The surface this binder covers is made mostly of loops, with a few strand residues among them, and it mixes positively charged arginines with prolines, threonines and small hydrophobic patches. It belongs to an anti-sigma factor from Streptomyces, possibly to a single domain of that protein. The binder is an antibody Fv. All structures here are computed, and every verdict on binding comes from a predicted score, not a measurement.

Target sequence: AAEVALVLTDDVLADERAAECEIAHVLAAPDARASSRKDARGRGIGVVASRARGRAVVSVTGLGRPPKGRAHQLWVTRAGGAPRSLGLLDGETPVVAGGLTPRAGSLSVTIEPDGGSTQPTTRPVVQLALESVGFGE

Starting design: VH: EVQLVESGGGLVQPGGSLRLSCAASEFTIDKEYMSWVRQAPGKGLEWVSVITNSGNTFYADSVKGRFTISRDNSKNTLYLQMNSLRAEDTGVYYCAREPSLEGSYWGQGTLVTVSS VL: DIQMTQSPSSLSASVGDRVTITCQASQDIVDFLNWYQQKPGKAPKLLIFDADTLQTGVPSRFSASGSGTDFTFTISSLQPEDIATYYCHQDFDLSYTFGQGTRLEIK

Predicted starting complex, target first:
């Protein structure tokens, strides 16, 4: 079983290396800043972001599994703009967000139908303003 | 202190239009989820519409296609444009800031009467 | 739409009684359930938000619990000023809904 697991495709290994490189790229940025928030029920969202590189590493914790038939979806929202999906959460695996402009205003997680939504259809379960990490122009 | 003041209600014929306004003070409306909620005489509360802090809008099925929620951030004012009014739209219309850690606030309401 | 079924529709109780109102959602709404009080001729007032969190300034005789689909609101010792209609309200999805209301009267 362990030897079968070690015989991984090049695609799987390349994906892991790409994710590790992107995380390291953000964390090593000279302008990197961090912020986090946790609610009374232990649901939390944290970010390490580089404005210069337009990237962030997002950590979401304490949500547990989503309700049956649903998924947790991460969004970035510009001030006055429509939310943009950063993808579905996979447990507590950090998400690397790219393509962030100085106008990026907040991060949020919503509980959407399986497969996700094109726009949020539920109230955010957690949110985090990005001004403290150099965004929100 | 936070205040929400509705205006624009009145008597209107079926098929007519009205625009309701809600002036907010002591908070910035584009940072909050803002709703219109109505109540027919002697009946319960009925949510009508919400605008999110990002500007997304959602409507109850009973008003979809006829009502439009909007805001003017420079005037810190929420609006409800009501078209193709029907008798069943009669009621008191409340402007509300949805619950958050900073609380929930409601205006005193404005009466809309749709009658021949 | 998420349907909110509130029980009972009306209730008569004596001062000092424990009063319980229930609210059932047609699907899992986690803890996104609020309780409002409305006195005749007045705007609704938030008493409890996020299923169990008492709004600042609300007397401690009010409490609530629940998660998922089943929620309960309690007045531990009914007072004359508690005569009102009580509503549950879900703000889980962005098509908010209210329960039908429970009219509370004093015997």
């Amino acid at each position: 079983a362990a030897e079968v697991a070690l015989v991984l495709t090049d695609d799987v290994l390349a994906d892991e290396r790409a994710a590790e490189c992107e995380i390291a790229h953000v964390l090593a940025a000279p302008d990197a800043r961090a912020s986090s928030r946790k609610d009374a029920r232990g649901r939390g969202i944290g970010v390490v972001a580089s404005r210069a590189r337009g990237r962030a590493v997002v950590s979401v914790t304490g949500l547990g599994r989503p309700p049956k038939g649903r998924a947790h979806q991460l969004w970035v929202t510009r001030a006055g703009g429509a939310p943009r999906s950063l993808g579905l959460l996979d447990g507590e695996t950090p998400v690397v967000a790219g393509g962030l402009t100085p106008r990026a205003g907040s991060l949020s997680v919503t509980i959407e139908p399986d497969g996700g939504s094109t726009q949020p259809t539920t109230r955010p379960v957690v949110q985090l303003a990005l001004e403290s990490v150099g965004f929100g122009e | 202190e936070v205040q929400l003041v509705e205006s624009g209600g009145g008597l209107v014929q079926p098929g007519g239009s009205l625009r309701l306004s809600c002036a907010a003070s002591e908070f910035t409306i584009d940072k909050e989820y803002m709703s219109w909620v109505r109540q027919a005489p002697g009946k319960g509360l009925e949510w009508v519409s919400v605008i999110t802090n990002s500007g997304n809008t959602f409507y109850a099925d009973s008003v979809k296609g006829r009502f439009t929620i909007s805001r003017d951030n420079s005037k810190n004012t929420l609006y409800l444009q009501m078209n193709s009014l029907r008798a069943e739209d009669t009621g008191v219309y409340y402007c509300a800031r949805e619950p958050s850690l900073e609380g929930s606030y409601w205006g005193q309401g404005t009466l809309v009467t749709v009658s021949s | 739409d998420i349907q909110m079924t509130q029980s009972p529709s009306s209730l008569s109780a004596s001062v000092g009684d424990r009063v319980t109102i229930t609210c059932q959602a047609s699907q899992d709404i986690v803890d996104f359930l609020n309780w409002y009080q409305q006195k005749p001729g007045k705007a609704p007032k938030l008493l409890i938000f996020d299923a169990d969190t008492l709004q600042t300034g609300v007397p401690s005789r009010f409490s609530a619990s629940g998660s998922g689909t089943d929620f309960t609101f309690t007045i531990s010792s009914l007072q004359p000023e508690d005569i009102a209609t009580y509503y549950c309200h879900q703000d889980f999805d962005l098509s908010y809904t209210f329960g039908q209301g429970t009219r509370l009267e004093i015997k």

Heavy-chain residues carry the prefix H:, light-chain residues carry L:, and target residues have no prefix. Numbering runs sequentially along each chain and follows no antibody scheme.

At the start, the light chain makes most of the contacts. L:D31 forms salt bridges with R41 and R43, L:D52 with R41, and L:D50 and L:D91 with R123. L:F32 lies against R123 and V125, L:D28 against P67, and L:F92 against R70, I111 and T122. Main-chain hydrogen bonds join L:F92 to R123 and L:L94 to T121. The heavy chain meets P83 and Q119 through CDR-H2.

Each round mutates the reference, meaning the best design so far, and is compared with it.

## Round 1: L:V30I and L:D93G

With L:V30I in CDR-L1 and L:D93G in CDR-L3, the design scores far below the reference. Originally L:V30 grazes R43, P67 and I111, and L:D93 grazes T121 and T122. The variant cannot be placed reliably on the target, so its contacts are unknown. Isoleucine may crowd the site, or glycine may loosen the loop between two residues that hydrogen-bond to the target backbone. Neither mutation is kept.

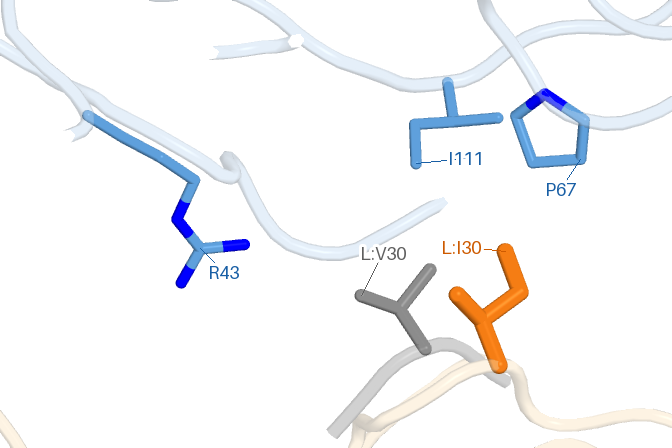
L:V30I beside R43, P67 and I111, with the old side chain in gray, the new one in orange and target residues in blue. These views use one predicted model apiece and draw its polar contacts as dashes; some don't hold up in repeat predictions, and the text doesn't count them.

## Round 2: H:S54K and L:D31S

Pairing H:S54K in CDR-H2 with L:D31S in CDR-L1 makes predicted binding much weaker. In the reference, H:S54 rests on P83 and L:D31 pairs with R41 and R43. No trustworthy complex emerges for the variant. Serine cannot form those salt bridges, and lysine brings positive charge toward an arginine-rich target, so either could be responsible. Both are dropped.

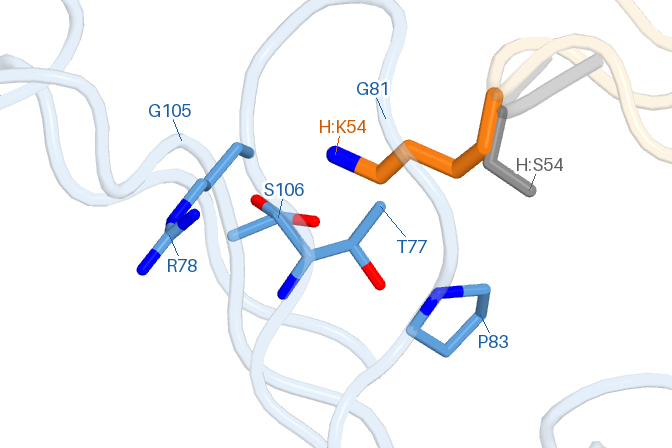
H:S54K near T77, R78, G81 and P83, with the variant laid onto the earlier design's pose.

## Round 3: L:S95R

The CDR-L3 mutation L:S95R scores above the reference. Neither the serine nor the arginine holds a steady contact with the target, so the contacts do not explain the gain. An indirect effect on the loop is possible. L:R95 is carried forward.

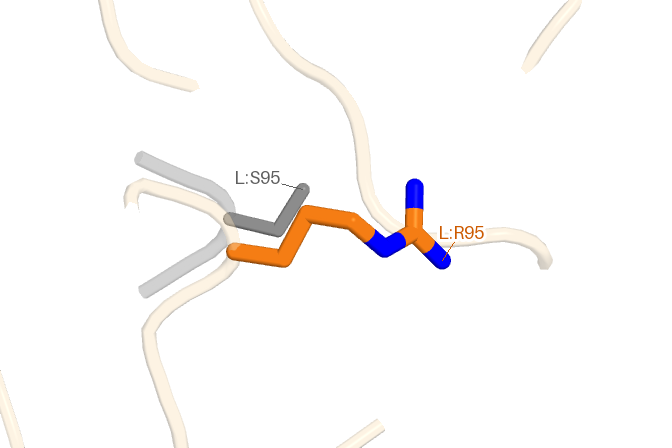
L:S95R, with no target residue close enough to be drawn.

## Round 4: H:N56L

Predicted binding is much stronger with H:N56L in CDR-H2. The asparagine makes a hydrogen bond to Q119, whereas leucine packs against P83, Q119 and P120. Proline rings and the methylene groups of glutamine offer nonpolar surface. Covering it is probably worth more than the hydrogen bond, for which water can compete. H:L56 joins the reference.

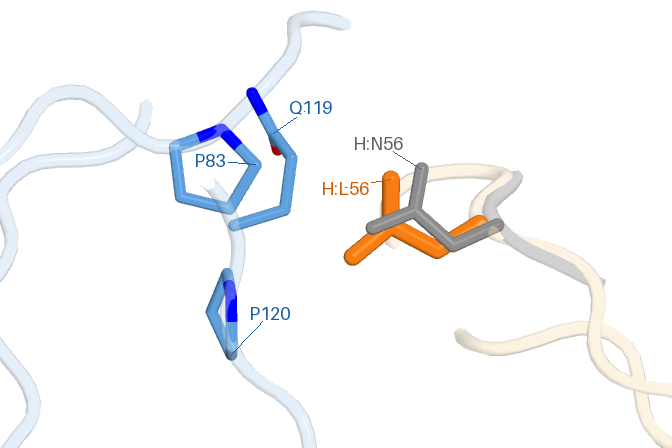
H:N56L with P83, Q119 and P120.

## Round 5: H:E102K and L:R95P

The variant carrying H:E102K in CDR-H3 and L:R95P in CDR-L3 scores far below the reference. Neither original residue is in steady contact with the target, and the variant's placement is too uncertain to interpret. The charge reversal might be unfavorable near so many arginines, or proline might distort CDR-L3. The reference keeps H:E102 and L:R95.

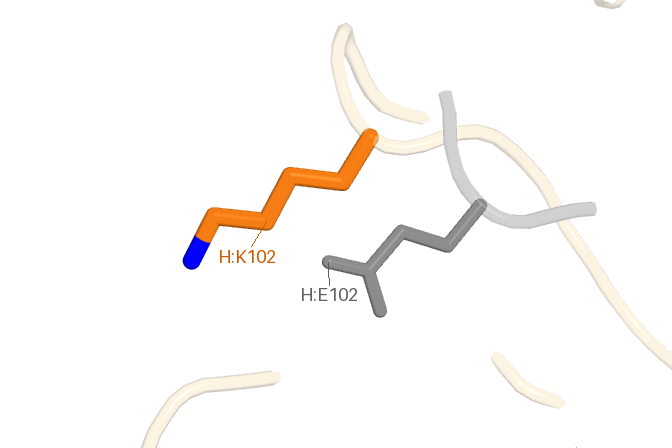
H:E102K, with no target residue near enough to appear.

## Round 6: L:L94Y

On its own, L:L94Y in CDR-L3 leaves predicted binding much weaker. Leucine sits against T121 and T122. Tyrosine keeps these contacts and the main-chain hydrogen bond to T121, reaches P120 and R123, and adds a hydrogen bond to the T122 backbone. The contacts therefore do not account for the loss, though the rigid ring may fit this loop less comfortably. A richer set of contacts need not mean a better interface, and leucine stays.

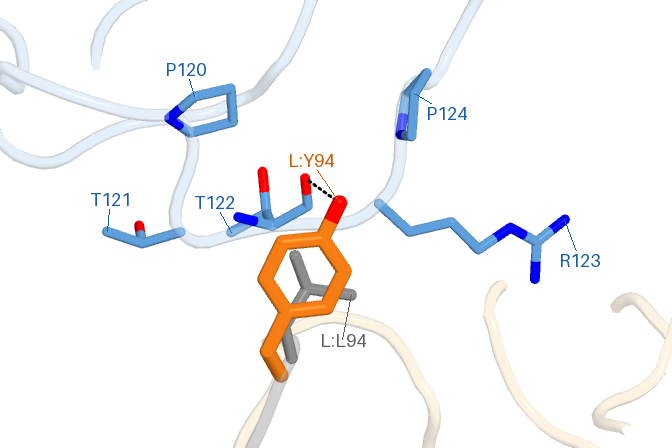
L:L94Y alongside the target stretch from P120 to P124.

## Round 7: H:S100G

H:S100G in CDR-H3 scores about level with the reference. Neither residue engages the target steadily, which suggests that the serine side chain contributes little. Elsewhere, H:S54 settles back onto P83, which it only grazes in the current reference, without a clear benefit. The mutation is not retained.

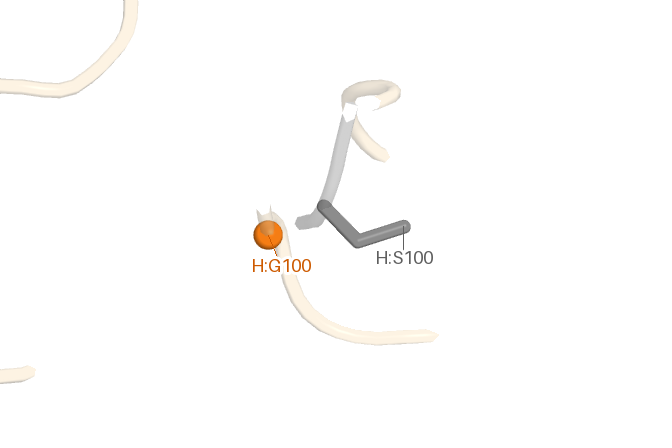
H:S100G, with no target residue within drawing range.

## Round 8: H:S54N and L:L94G

Together, H:S54N in CDR-H2 and L:L94G in CDR-L3 score far below the reference. There, H:S54 lightly brushes T77, G80, G81 and P83, while L:L94 lies on T121 and T122. The variant has no dependable binding geometry. Glycine removes the leucine's packing surface and may destabilize the main-chain pairing with T121, although the asparagine could also contribute. Both are discarded.

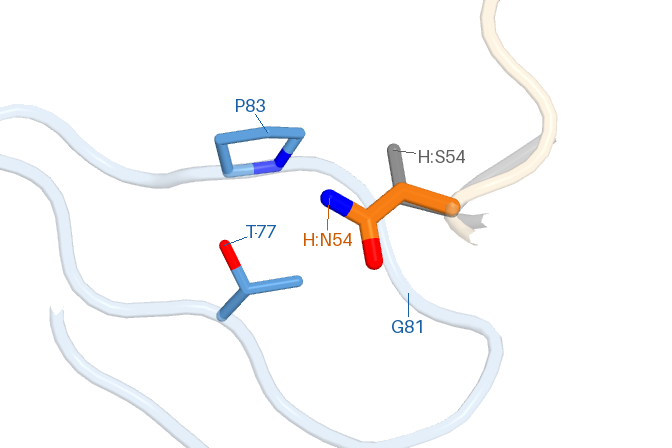
H:S54N near T77, G81 and P83, with the variant superimposed on the earlier design's pose.

## Round 9: H:F58N and L:Q27E

Predicted binding is weaker when H:F58N in CDR-H2 is combined with L:Q27E in CDR-L1. The phenylalanine packs against T121, and asparagine loses that contact. Meanwhile, the hydrogen bond from L:Q27 to R70 becomes a salt bridge with glutamate. Lost packing may outweigh the new charge pair, but the two effects are not separated. The reference is unchanged.

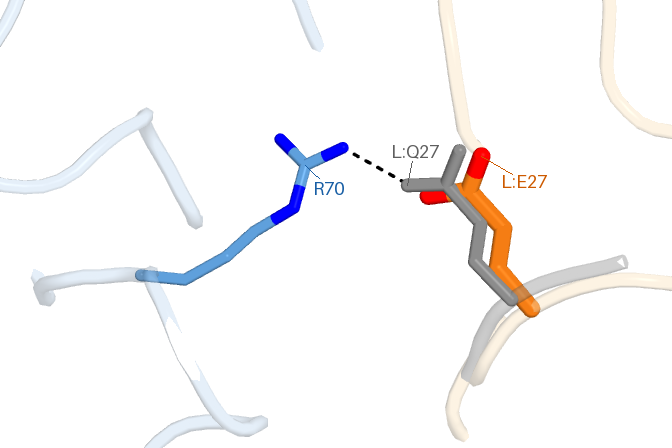
L:Q27E with R70.

## Round 10: H:L56I

Predicted binding is essentially unchanged by H:L56I. Isoleucine still covers P83 and Q119 but gives up the contact with P120. This CDR-H2 position seems to need a nonpolar side chain of about this size, with some freedom in its branching. Leucine remains in the reference.

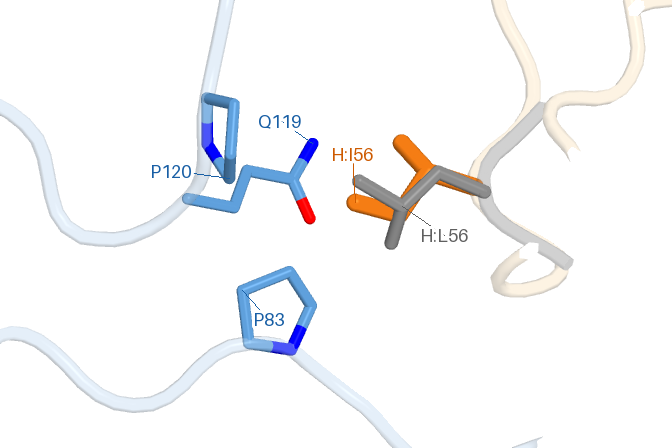
H:L56I with P83, Q119 and P120.

## Round 11: H:S54D and L:F32I

H:S54D in CDR-H2 plus L:F32I in CDR-L1 scores far below the reference. Aspartate packs against T77 and P83, which serine only brushes. Isoleucine, however, hardly reaches R123 and V125, where the phenylalanine ring lies snugly. L:F49 gains a contact with R123. A flat aromatic face suits an arginine side chain, so its removal is a plausible cause, but the aspartate may share the blame. Neither is adopted.

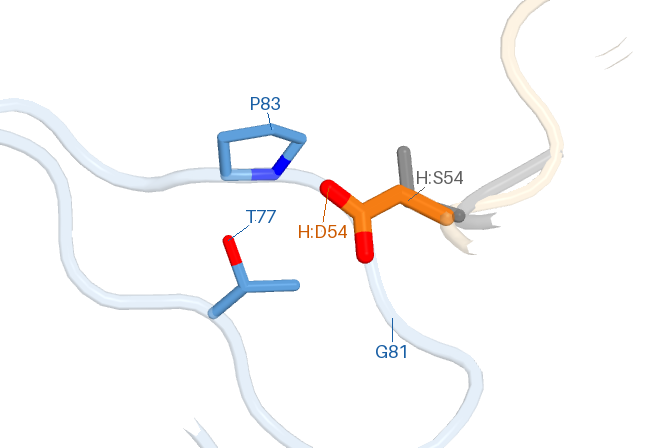
H:S54D with T77, G81 and P83.

## Round 12: H:E32Y and H:L101G

With H:E32Y in CDR-H1 and H:L101G in CDR-H3, predicted binding is stronger. Position H:32 has no steady target contact before or after. H:L101 grazes R37, whereas the glycine grazes R123. Such faint contacts do not explain the gain, and neither mutation can be credited alone. Both enter the reference.

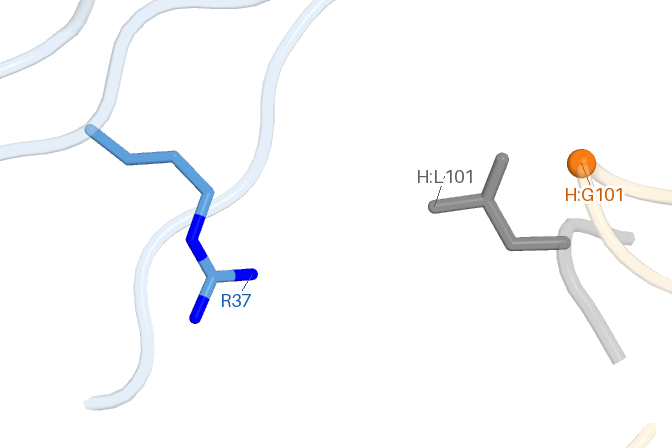
H:L101G with R37.

## Round 13: H:F58I and L:V30F

The combination of H:F58I in CDR-H2 and L:V30F in CDR-L1 scores far below the reference. H:F58 now lightly touches Q119 and P120, and isoleucine makes no steady contact. L:F30 packs against P67 and I111, which valine only skims. Elsewhere, H:L56 loses P120, L:D28 loses P67, and L:L94 loses the contact it has with R123 in the current reference. These scattered losses suggest that the binder shifts, through added bulk at L:30, lost support at H:58, or both. The pair is set aside.

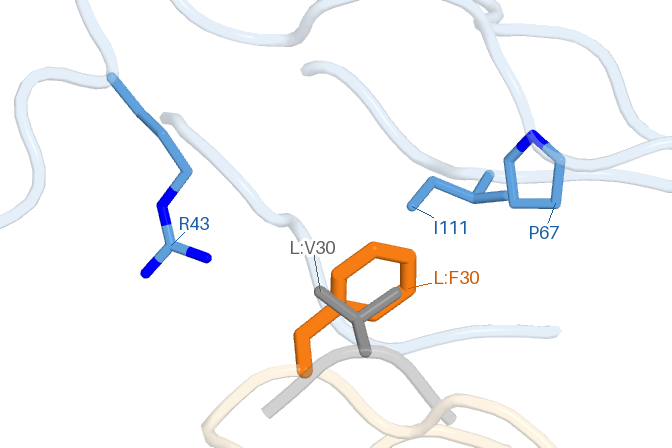
L:V30F with R43, P67 and I111.

## Round 14: L:D91M

Predicted binding becomes much weaker with L:D91M in CDR-L3. Aspartate packs against R123 and forms a salt bridge with it, while neutral methionine scarcely reaches it. A new contact between L:F32 and P124 does not compensate. Because the mutation is made alone, it is good evidence that the predictions favor a negative partner for R123 here. L:D91 stays.

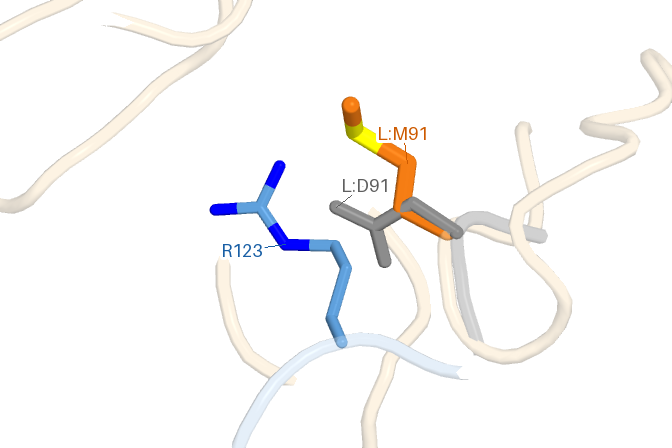
L:D91M with R123.

## What this target wants

The best design overall is the one from round 12. It carries L:S95R, H:N56L, H:E32Y and H:L101G, scores far above the start, and has a confidently predicted interface.

Final design: VH: EVQLVESGGGLVQPGGSLRLSCAASEFTIDKYYMSWVRQAPGKGLEWVSVITNSGLTFYADSVKGRFTISRDNSKNTLYLQMNSLRAEDTGVYYCAREPSGEGSYWGQGTLVTVSS VL: DIQMTQSPSSLSASVGDRVTITCQASQDIVDFLNWYQQKPGKAPKLLIFDADTLQTGVPSRFSASGSGTDFTFTISSLQPEDIATYYCHQDFDLRYTFGQGTRLEIK

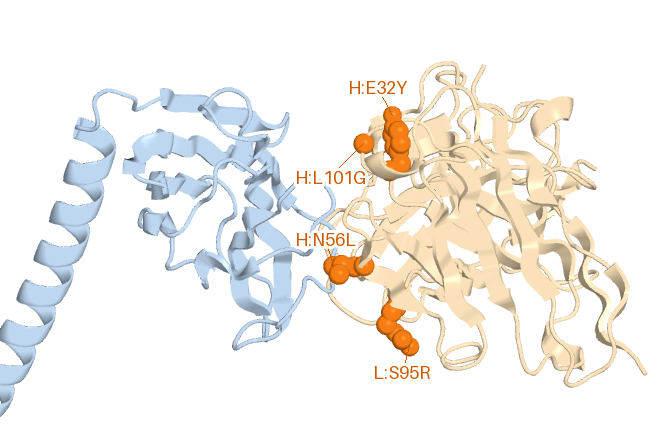
The whole final complex, with the target in pale blue, the binder in pale orange and side chains that differ from the start as orange spheres.

The predictions favor acidic residues facing the target's arginines. The evidence is clearest for L:D91 against R123. L:D31, L:D50 and L:D52 complete the network with R41, R43 and R123, though none is tested alone.

They also favor well-fitted nonpolar side chains. H:56 does best with leucine or isoleucine over P83 and Q119, and L:94 with leucine against T121 and T122. The modelled interface retains aromatic rings at L:32 and L:92, along with main-chain pairing from CDR-L3 to T121 and R123. L:R95 and the pair H:Y32 and H:G101 help for reasons the contacts leave open.

The clearest things to avoid, by these predictions, are replacing L:D91 with a neutral residue such as methionine and putting tyrosine at L:94. Enlarging L:V30 or H:S54, stripping L:94 to glycine, and removing the rings of L:F32 or H:F58 also accompany weaker predicted binding, but only in paired mutations, so those warnings are less certain.